Engineer: The target here is a Barstar family protein from Streptomyces, and the binder is a nanobody. The site is mostly greasy, built from leucine, valine and alanine side chains on helices and strands, but it also has arginines, a glutamate and strand backbone that can still hydrogen-bond. A binder has to bury oil without leaving those polar groups unsatisfied. Both sequences are numbered along the chain as shown.

Target sequence: MAALVESARASSVPLHVLDLSGVTDKSAFLTACARALDFPSWFGHNWDALADSLSDLAPGTVVVVSGWRAYAEARPGEWETAREILAEAVPLTALLTLE

Starting nanobody, the first template: QVQLQESGGGLVQAGGSLRLSCAASGRTSSLKAMGWFRQAPGKEREFVAAVILSIGFPYYADSVKGRFTISRDNAKNTVFLQMNSLKPEDTAVYYCAGLLQVLDIADPRGVNYWGKGTQVTVSS

The two are predicted to dock like this:
């Protein structure tokens, strides 16, 4: 984590930590995204709104996703959708930690 | 469309060093990572190293950690693999890889673009 943050700082690249500890459903996941990525108060809390909001992030933004295993196990279908949205978001680089 | 061109392979004695280069051309702004996989005869293609192009952060397979170093140039369209303390087990064709996403950076099925490969042979 520390080395990753330093690399982003040295490159003047925004870095956000999306901590999914305790997150096991879609509503909690979208809330966590909105907080970690500073989405505006009018964020719609659905998959399409997430994709749209991610597309507005500064190009090259790094998002580190931690604590995701509980969600992946509790809601594997929802997690697959979330993974696809993160992977396909053009301006960001999403990284999963190996916890 | 991204094209990847490797260079720097060759024959070296155990304990020696080689430096591989991979130049990307075409729509390179879409790449989020570049890296290296290798394939020995009769084996599956395996992850060696990759670098997140935007921040220069590296990932390594355990088998090469501490011996190999991956880096990228200022333009972020060329990556280098410095291979030190080479062993006969490192003998393989080394393929440059281009990735449009990095959630499964070490999985060859997630690679979007492959180079033609460059042979590295480490003799005893």
């Amino acid at each position: 984590m520390a080395a990753l943050v330093e690399s982003a700082r040295a490159s003047s690249v925004p870095l956000h930590v999306l901590d999914l500890s305790g997150v096991t459903d879609k509503s909690a996941f979208l809330t966590a995204c909105a907080r970690a990525l500073d989405f505006p108060s009018w964020f719609g809390h659905n998959w399409d709104a997430l994709a749209d909001s991610l597309s507005d992030l500064a190009p090259g933004t790094v998002v580190v996703v931690s604590g995701w295993r509980a969600y992946a196990e509790a809601r594997p279908g929802e997690w697959e959708t979330a993974r696809e949205i993160l992977a396909e978001a053009v301006p960001l680089t999403a990284l999963l930690t190996l916890e | 469309q991204v094209q990847l061109q490797e260079s720097g392979g060759g024959l070296v004695q155990a304990g020696g060093s080689l430096r591989l280069s991979c130049a990307a051309s075409g729509r390179t702004s879409s790449l989020k990572a570049m890296g290296w996989f290798r394939q020995a005869p009769g084996k599956e293609r395996e992850f060696v190293a990759a670098v997140i192009l935007s921040i220069g952060f590296p990932y390594y397979a355990d088998s090469v950690k501490g011996r190999f170093t991956i880096s990228r140039d200022n333009a972020k369209n060329t990556v280098f693999l410095q291979m030190n303390s080479l062993k006969p087990e490192d003998t393989a064709v080394y393929y440059c890889a281009g990735l449009l996403q990095v959630l499964d950076i070490a999985d060859p099925r997630g690679v979007n673009y492959w180079g033609k490969g460059t042979q590295v042979t480490v003799s005893s």

Analyst: Structures and outcomes alike are computed, not measured, so experiments could disagree with any binding effect described here. Each variant is compared with the current template, and its replacements are kept only if predicted binding improves.

In the starting model, Phe57 in CDR2 lies against the target's Ala3, Leu4 and Ser7. In CDR3, Leu103 covers Arg83, Ala87, Ala94 and Leu96, while Asp104 forms a salt bridge with Arg83.

Engineer: Take CDR2 first. What does Pro58→Thr do?

Analyst: Predicted binding is reduced. Pro58 has no steady contact with the target, and neither does Thr58. The contacts therefore don't explain the loss, and Pro58 stays.

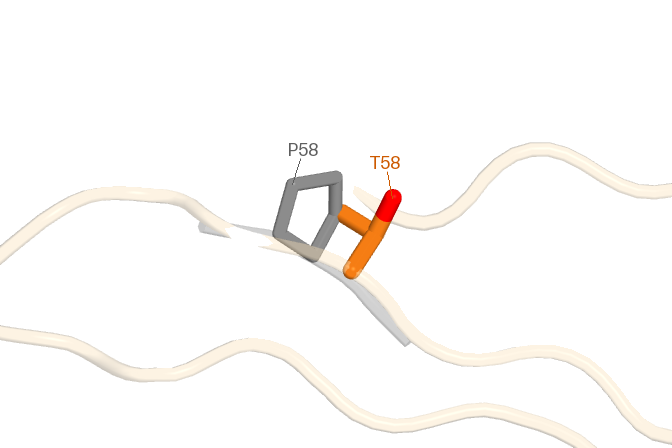
Pro58→Thr, with the old side chain gray and the new one orange; no target residue, which would be blue, is close enough to be drawn. Throughout, dashed lines are the polar contacts of just the one model drawn; the text follows the consensus of the predictions, so the two can differ.

Engineer: And Ser54→Thr, also in CDR2?

Analyst: Predicted binding is essentially unchanged, so the template keeps Ser54. That serine only grazes the target, near Ser11, Val13, Gly60, Val62 and Thr93, and Thr54 touches just the first two. One extra methyl at such a loose contact probably matters little.

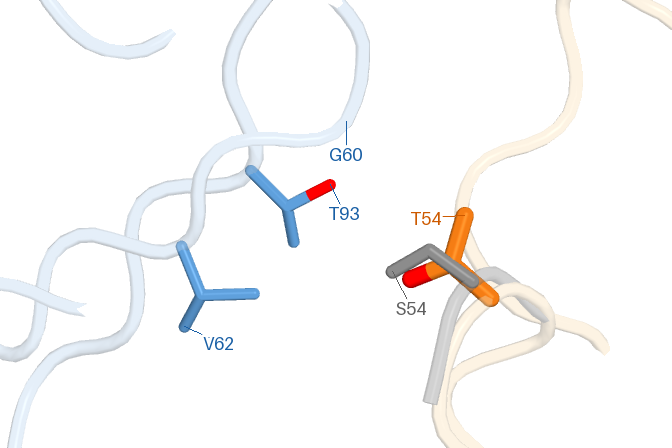
Ser54→Thr, with target residues Gly60, Val62 and Thr93.

Engineer: Next is a triple: Pro58→Thr/Asp104→Glu/Asp107→Ser, the last two in CDR3.

Analyst: Predicted binding is improved, and all three replacements enter the template. Thr58 now hydrogen-bonds to the target's Ser7 through both its backbone and its side chain. Glu104 keeps the salt bridge to Arg83, as expected when the negative charge is preserved. Residue 107 has no steady contact before or after.

The pose also shifts: Phe57 gains Ala8, while Lys32 in CDR1 loses its hydrogen bond to the backbone of Leu92. Pro58→Thr alone did not help, so the gain belongs to the combination, and no single replacement can claim it.

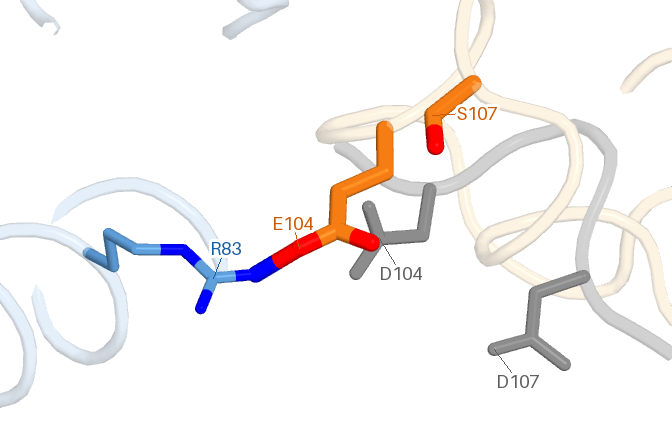
Asp104→Glu and Asp107→Ser, with target residue Arg83.

Engineer: On that new template, what about Leu103→Ile in CDR3?

Analyst: Predicted binding is reduced. Leu103 packs against the target's Arg83, Ala87, Ala94, Leu95 and Leu96, and pairs backbone to backbone with Leu96. Ile103 keeps the pairing but gives up Arg83 and Leu95, gaining Leu86. Both side chains are equally greasy, so the difference may be one of shape.

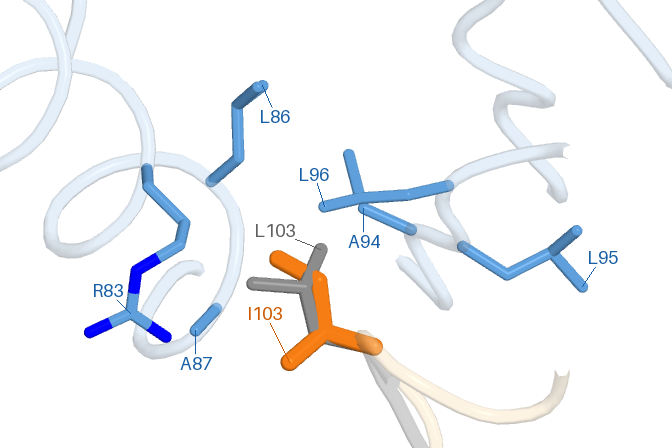
Leu103→Ile, with target residues Arg83, Leu86, Ala87, Ala94, Leu95 and Leu96.

Engineer: Now Phe57→Ile in CDR2.

Analyst: Predicted binding is strongly reduced, and the model no longer places the binder with confidence. In the template, Phe57 fills a greasy pocket formed by the target's Ser7, Ala8, Leu15, Val62 and Leu95, and its backbone hydrogen-bonds to Ser11. Isoleucine is still greasy, but it is smaller and lacks the flat ring, which may leave that pocket underfilled.

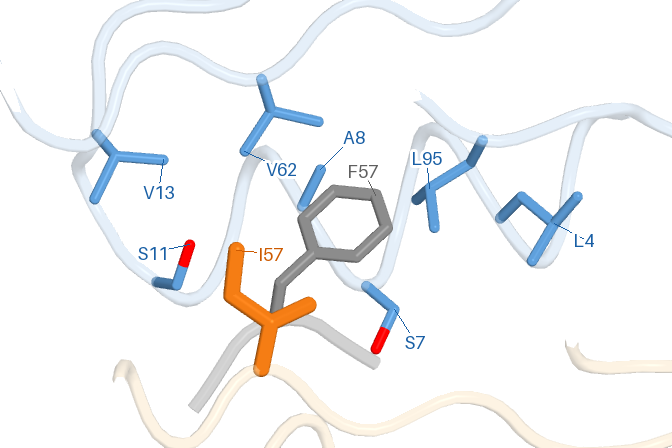
Phe57→Ile, with target residues Leu4, Ser7, Ala8, Ser11, Val13, Val62 and Leu95.

Engineer: How does Ile52→Leu/Phe57→Arg/Leu103→Phe fare, with two changes in CDR2 and one in CDR3?

Analyst: Predicted binding is strongly reduced, again without a trustworthy pose. Ile52 had rested on the target's Thr93, and Phe57 and Leu103 had held the contacts already described. Arginine would bring a positive charge into Phe57's greasy pocket, a likely problem, but the three effects can't be separated.

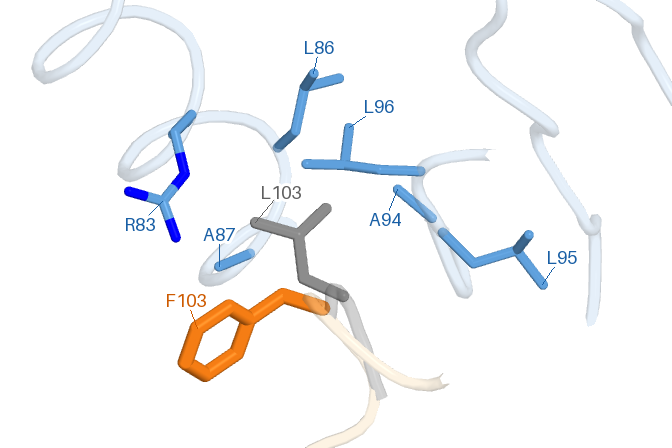
Leu103→Phe, laid onto the earlier design's pose, with target residues Arg83, Leu86, Ala87, Ala94, Leu95 and Leu96.

Engineer: Further along CDR3, what about Ala106→Trp?

Analyst: Predicted binding is improved, and Trp106 joins the template. Ala106 reached only the target's Leu98. Trp106 covers Trp68, Thr97 and Leu98, and its side chain hydrogen-bonds to the backbone of Leu96. Glu104 also gains contact with Leu96.

Some neighbors pay for this: framework Phe47 leaves Leu98, Val102 loosens from Thr93, and Ile105 from Leu95. The large aromatic surface plus a polar group plausibly outweighs those losses.

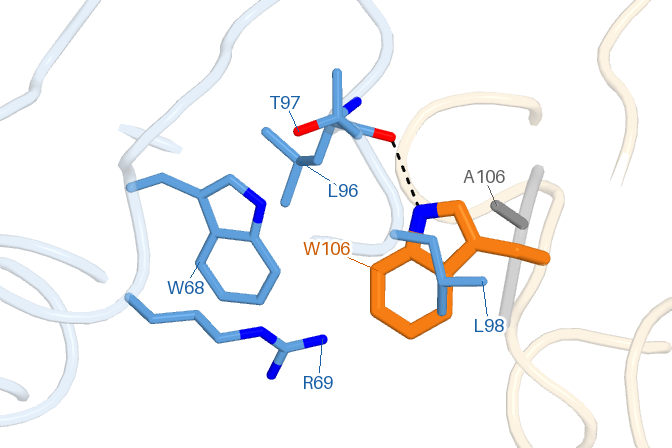
Ala106→Trp, with target residues Trp68, Arg69, Leu96, Thr97 and Leu98.

Engineer: Back to position 57, with Phe57→Met.

Analyst: Predicted binding is strongly reduced. Phe57 now sits on the target's Ala8, Leu15, Val62 and Leu95. Met57 keeps only Leu95 and picks up Leu4. Nearby, Thr58 loses its hydrogen bond to Ser7, Tyr59 loses one to the backbone of Leu98, and framework Lys65 leaves Ala3. Methionine is greasy but not aromatic, so it may be a poor stand-in for the ring.

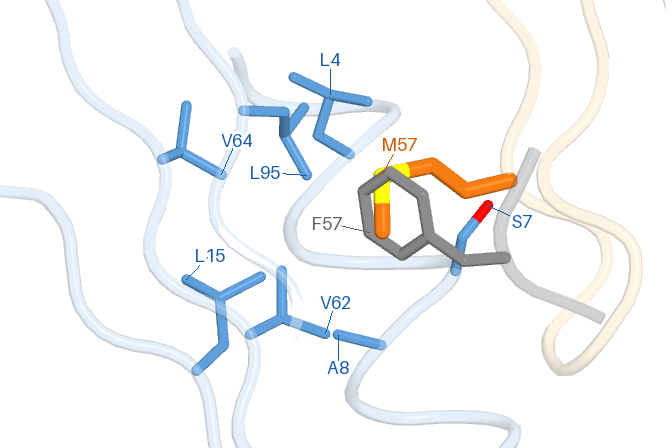
Phe57→Met, with target residues Leu4, Ser7, Ala8, Leu15, Val62, Val64 and Leu95.

Engineer: What about Val102→Tyr in CDR3?

Analyst: Predicted binding is strongly reduced, even though contact increases. Val102 only brushes the target's Thr93, Ala94 and Leu95, whereas Tyr102 packs firmly on Thr93, and Ile52 does too. The contacts don't account for the drop; tyrosine's bulk may simply fit badly here.

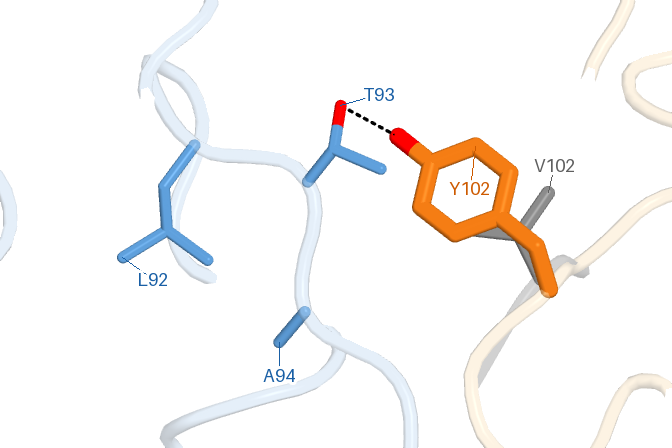
Val102→Tyr, with target residues Leu92, Thr93 and Ala94.

Engineer: Then Ile52→Leu/Tyr59→Trp/Leu103→Ile, spanning CDR2 and CDR3?

Analyst: Predicted binding is strongly reduced. Tyr59 packs on the target's Leu4, Thr97 and Leu98, and its side chain hydrogen-bonds to Leu98's backbone. Trp59 trades all that for Leu95, so being aromatic is apparently not enough at 59. Leu52 settles on Thr93, and Ile103 even gains a backbone pairing with Ala94. Leu103→Ile was already unfavorable alone in an earlier template, so the blame stays shared.

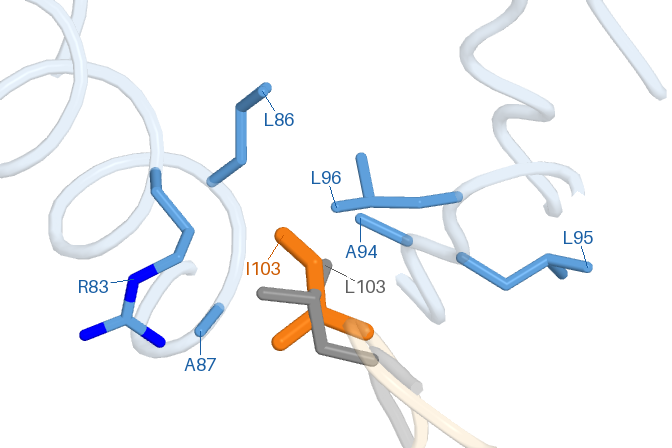
Leu103→Ile, with target residues Arg83, Leu86, Ala87, Ala94, Leu95 and Leu96.

Engineer: And Phe57→Asp/Tyr59→Arg/Glu104→Ser?

Analyst: Predicted binding is strongly reduced, with no dependable pose. Two aromatic residues become charged where the target is greasy, and Glu104, the salt-bridge partner of the target's Arg83, loses its charge. Each change looks unfavorable on polarity or charge, but they are not tested apart.

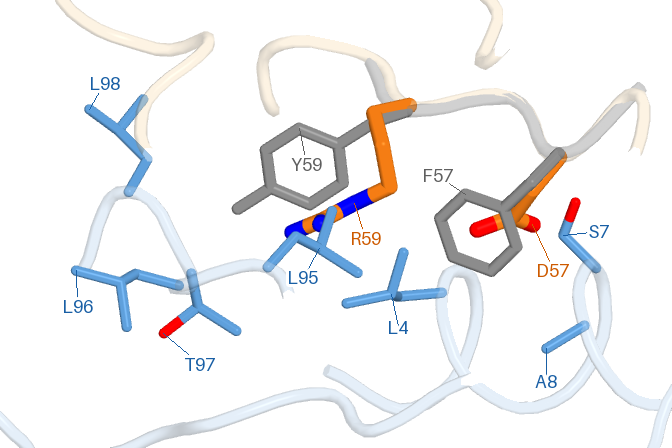
Tyr59→Arg and Phe57→Asp, laid onto the earlier design's pose, with target residues Leu4, Ser7, Ala8, Leu95, Leu96, Thr97 and Leu98.

Engineer: Consider Thr58→Ile/Tyr59→Phe/Leu103→Thr.

Analyst: Predicted binding is strongly reduced, and the binder's placement becomes uncertain. Isoleucine and phenylalanine lack the hydroxyls that Thr58 and Tyr59 offer to the target's Ser7 and the Leu98 backbone. Threonine is also less greasy than the leucine at 103. Which loss dominates is unknown.

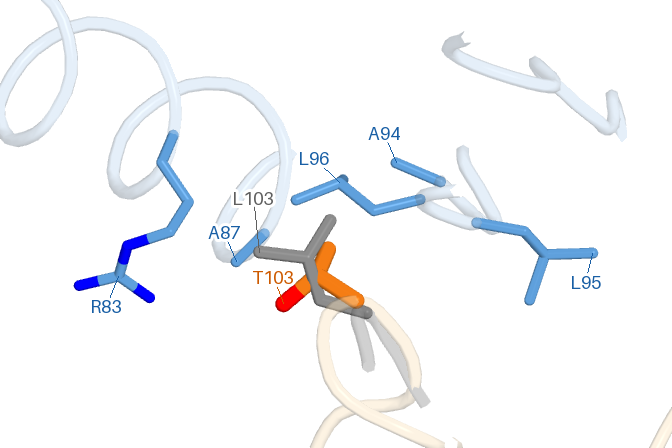
Leu103→Thr, with target residues Arg83, Ala87, Ala94, Leu95 and Leu96.

Engineer: What happens with Val102→Phe/Glu104→Leu/Ile105→Thr, all in CDR3?

Analyst: Predicted binding is strongly reduced, and no reliable pose emerges. Leu104 cannot form a salt bridge with the target's Arg83, a plausible contributor. Val102 and Ile105 had made only light contact, the latter with Leu95, and their shares can't be separated out.

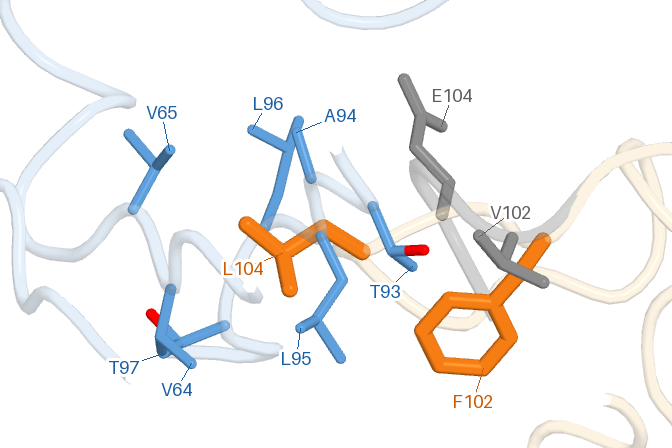
Glu104→Leu and Val102→Phe, laid onto the earlier design's pose, with target residues Val64, Val65, Thr93, Ala94, Leu95, Leu96 and Thr97.

Engineer: And Tyr59→Pro/Val102→Ile/Glu104→Asp?

Analyst: Predicted binding is strongly reduced. Pro59 has no steady contact, so Tyr59's packing and hydrogen bond both disappear. Ile102 packs on the target's Thr93 and Leu95, but Asp104 merely grazes Arg83. Aspartate has the right charge and a shorter reach, which may matter in this shifted pose. Phe57 also leaves Val62 and Leu95.

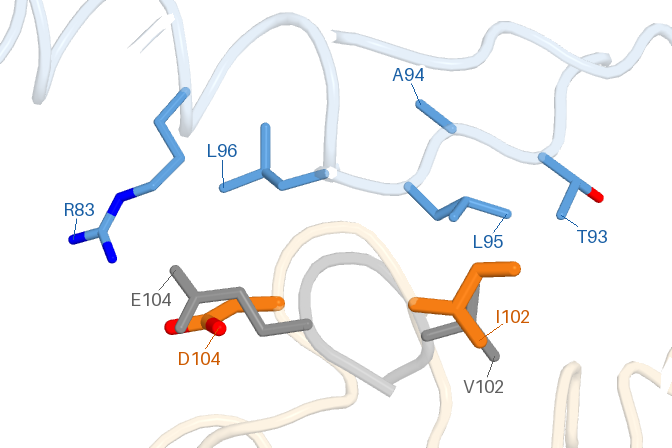
Val102→Ile and Glu104→Asp, with target residues Arg83, Thr93, Ala94, Leu95 and Leu96.

Engineer: Now three CDR2 cuts together: Ile55→Gly/Phe57→Ala/Tyr59→Gly.

Analyst: Predicted binding is strongly reduced. Ala57 keeps only the target's Ala8 and adds Ser7, and Gly59 just brushes Leu4. Ile55 had touched only Val62 lightly. Lys32 regains its hydrogen bond to the Leu92 backbone, yet Trp106 loses its own to Leu96. Removing so much greasy surface is the likely cause, though not one that can be pinned to a single position.

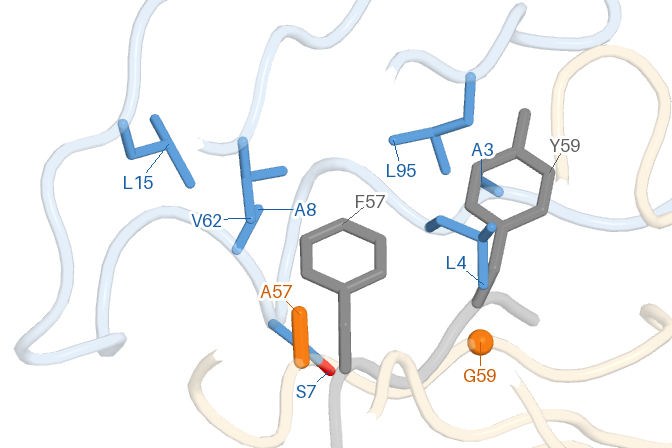
Phe57→Ala and Tyr59→Gly, with target residues Ala3, Leu4, Ser7, Ala8, Leu15, Val62 and Leu95.

Engineer: How about Phe57→Leu/Tyr59→Phe/Val102→Gly?

Analyst: Predicted binding is strongly reduced. Leu57 touches only the target's Leu4, leaving the pocket. Phe59 holds Leu4 and gains Leu95, but it has no hydroxyl with which to hydrogen-bond to Leu98. Gly102 grazes the same residues as Val102. Lys32 gains hydrogen bonds to the backbones of Ala89 and Leu92, which evidently don't compensate.

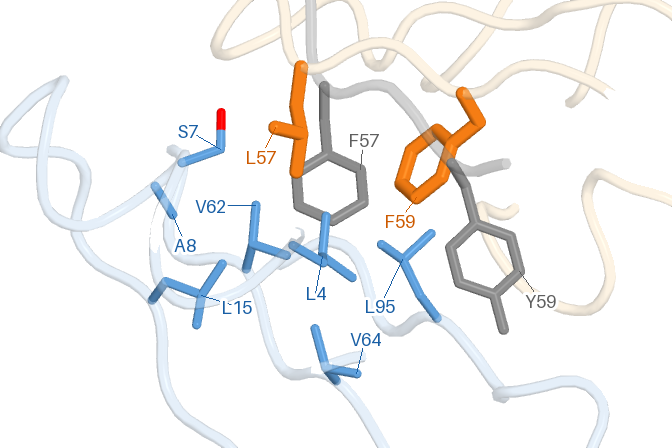
Phe57→Leu and Tyr59→Phe, with target residues Leu4, Ser7, Ala8, Leu15, Val62, Val64 and Leu95.

Engineer: And Ile55→Val/Phe57→Val/Tyr59→Phe?

Analyst: Predicted binding is strongly reduced. Val57 retains the target's Ala8 and gains Val13, but misses Leu15, Val62 and Leu95. Phe59 again lacks the hydrogen bond to Leu98. Val55 moves onto Gly60, and Trp106 slips from Trp68 to Leu4. Valine's small size may explain part of this.

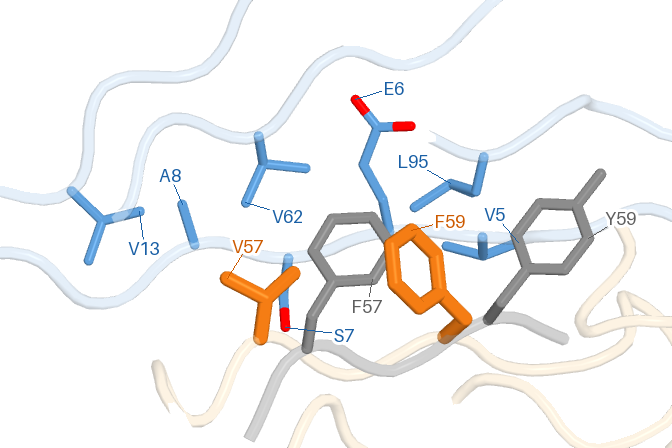
Phe57→Val and Tyr59→Phe, with target residues Val5, Glu6, Ser7, Ala8, Val13, Val62 and Leu95.

Engineer: What does Ile55→Leu/Ile105→Val/Trp106→Phe do?

Analyst: Predicted binding is reduced, though less severely than in many of the variants above. Phe106 still covers the target's Trp68, Thr97 and Leu98 and adds Leu96, but it cannot supply tryptophan's side-chain hydrogen bond. Leu55 packs on Thr93, and Val105 loses its light touch on Leu95. Thr58 also drops its bond to Ser7, so the cause remains mixed.

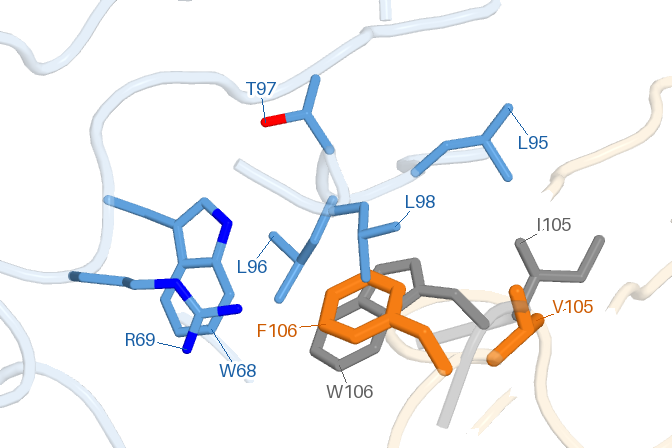
Trp106→Phe and Ile105→Val, with target residues Trp68, Arg69, Leu95, Leu96, Thr97 and Leu98.

Engineer: And Phe57→Leu/Tyr59→Asp/Leu103→Asn?

Analyst: Predicted binding is strongly reduced, and the pose is not credible. Asp59 and Asn103 put polar groups where the target offers mainly greasy surface, while Leu57 gives up the aromatic ring. All three may contribute.

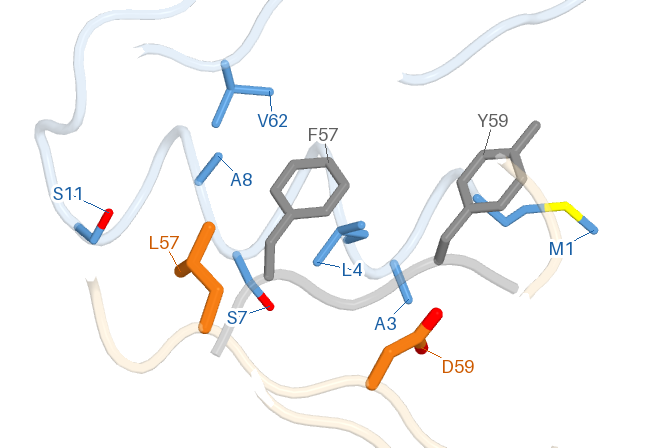
Phe57→Leu and Tyr59→Asp, with target residues Met1, Ala3, Leu4, Ser7, Ala8, Ser11 and Val62.

Engineer: Which design stands at the end?

Analyst: The template carrying Pro58→Thr/Asp104→Glu/Asp107→Ser and Ala106→Trp. Its predicted binding is greatly improved over the start, though confidence in the modelled interface is only moderate.

Final nanobody: QVQLQESGGGLVQAGGSLRLSCAASGRTSSLKAMGWFRQAPGKEREFVAAVILSIGFTYYADSVKGRFTISRDNAKNTVFLQMNSLKPEDTAVYYCAGLLQVLEIWSPRGVNYWGKGTQVTVSS

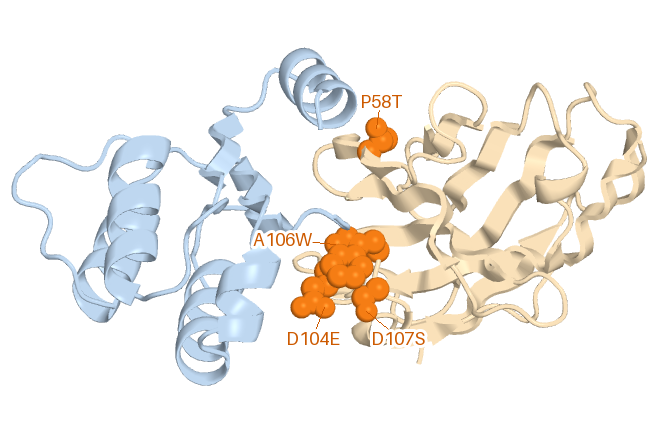
The whole final complex, with the target pale blue, the binder pale orange, and the side chains that differ from the start shown as orange spheres.

Engineer: So what does this target want from a binder?

Analyst: The predictions favor a large aromatic at 57, in the pocket lined by the target's Ala8, Leu15, Val62 and Leu95. This is the firmest lesson, since isoleucine and methionine each fail there on their own. At 59, they favor tyrosine, which combines packing with a hydrogen bond to Leu98's backbone, but every test there came with other changes.

At 103, leucine is favored over isoleucine; more polar choices appeared only in combinations. At 106, tryptophan clearly beats alanine, and phenylalanine looks weaker, though it was not tested alone. A negative charge at 104 suits Arg83, with glutamate the safer choice. Threonine at 58 can reach Ser7, but it helped only alongside other replacements.

Avoid tyrosine at 102, and be wary of placing charge at 57 or 59. Finally, contact alone is a poor guide: some variants gain it and are still predicted to bind less well.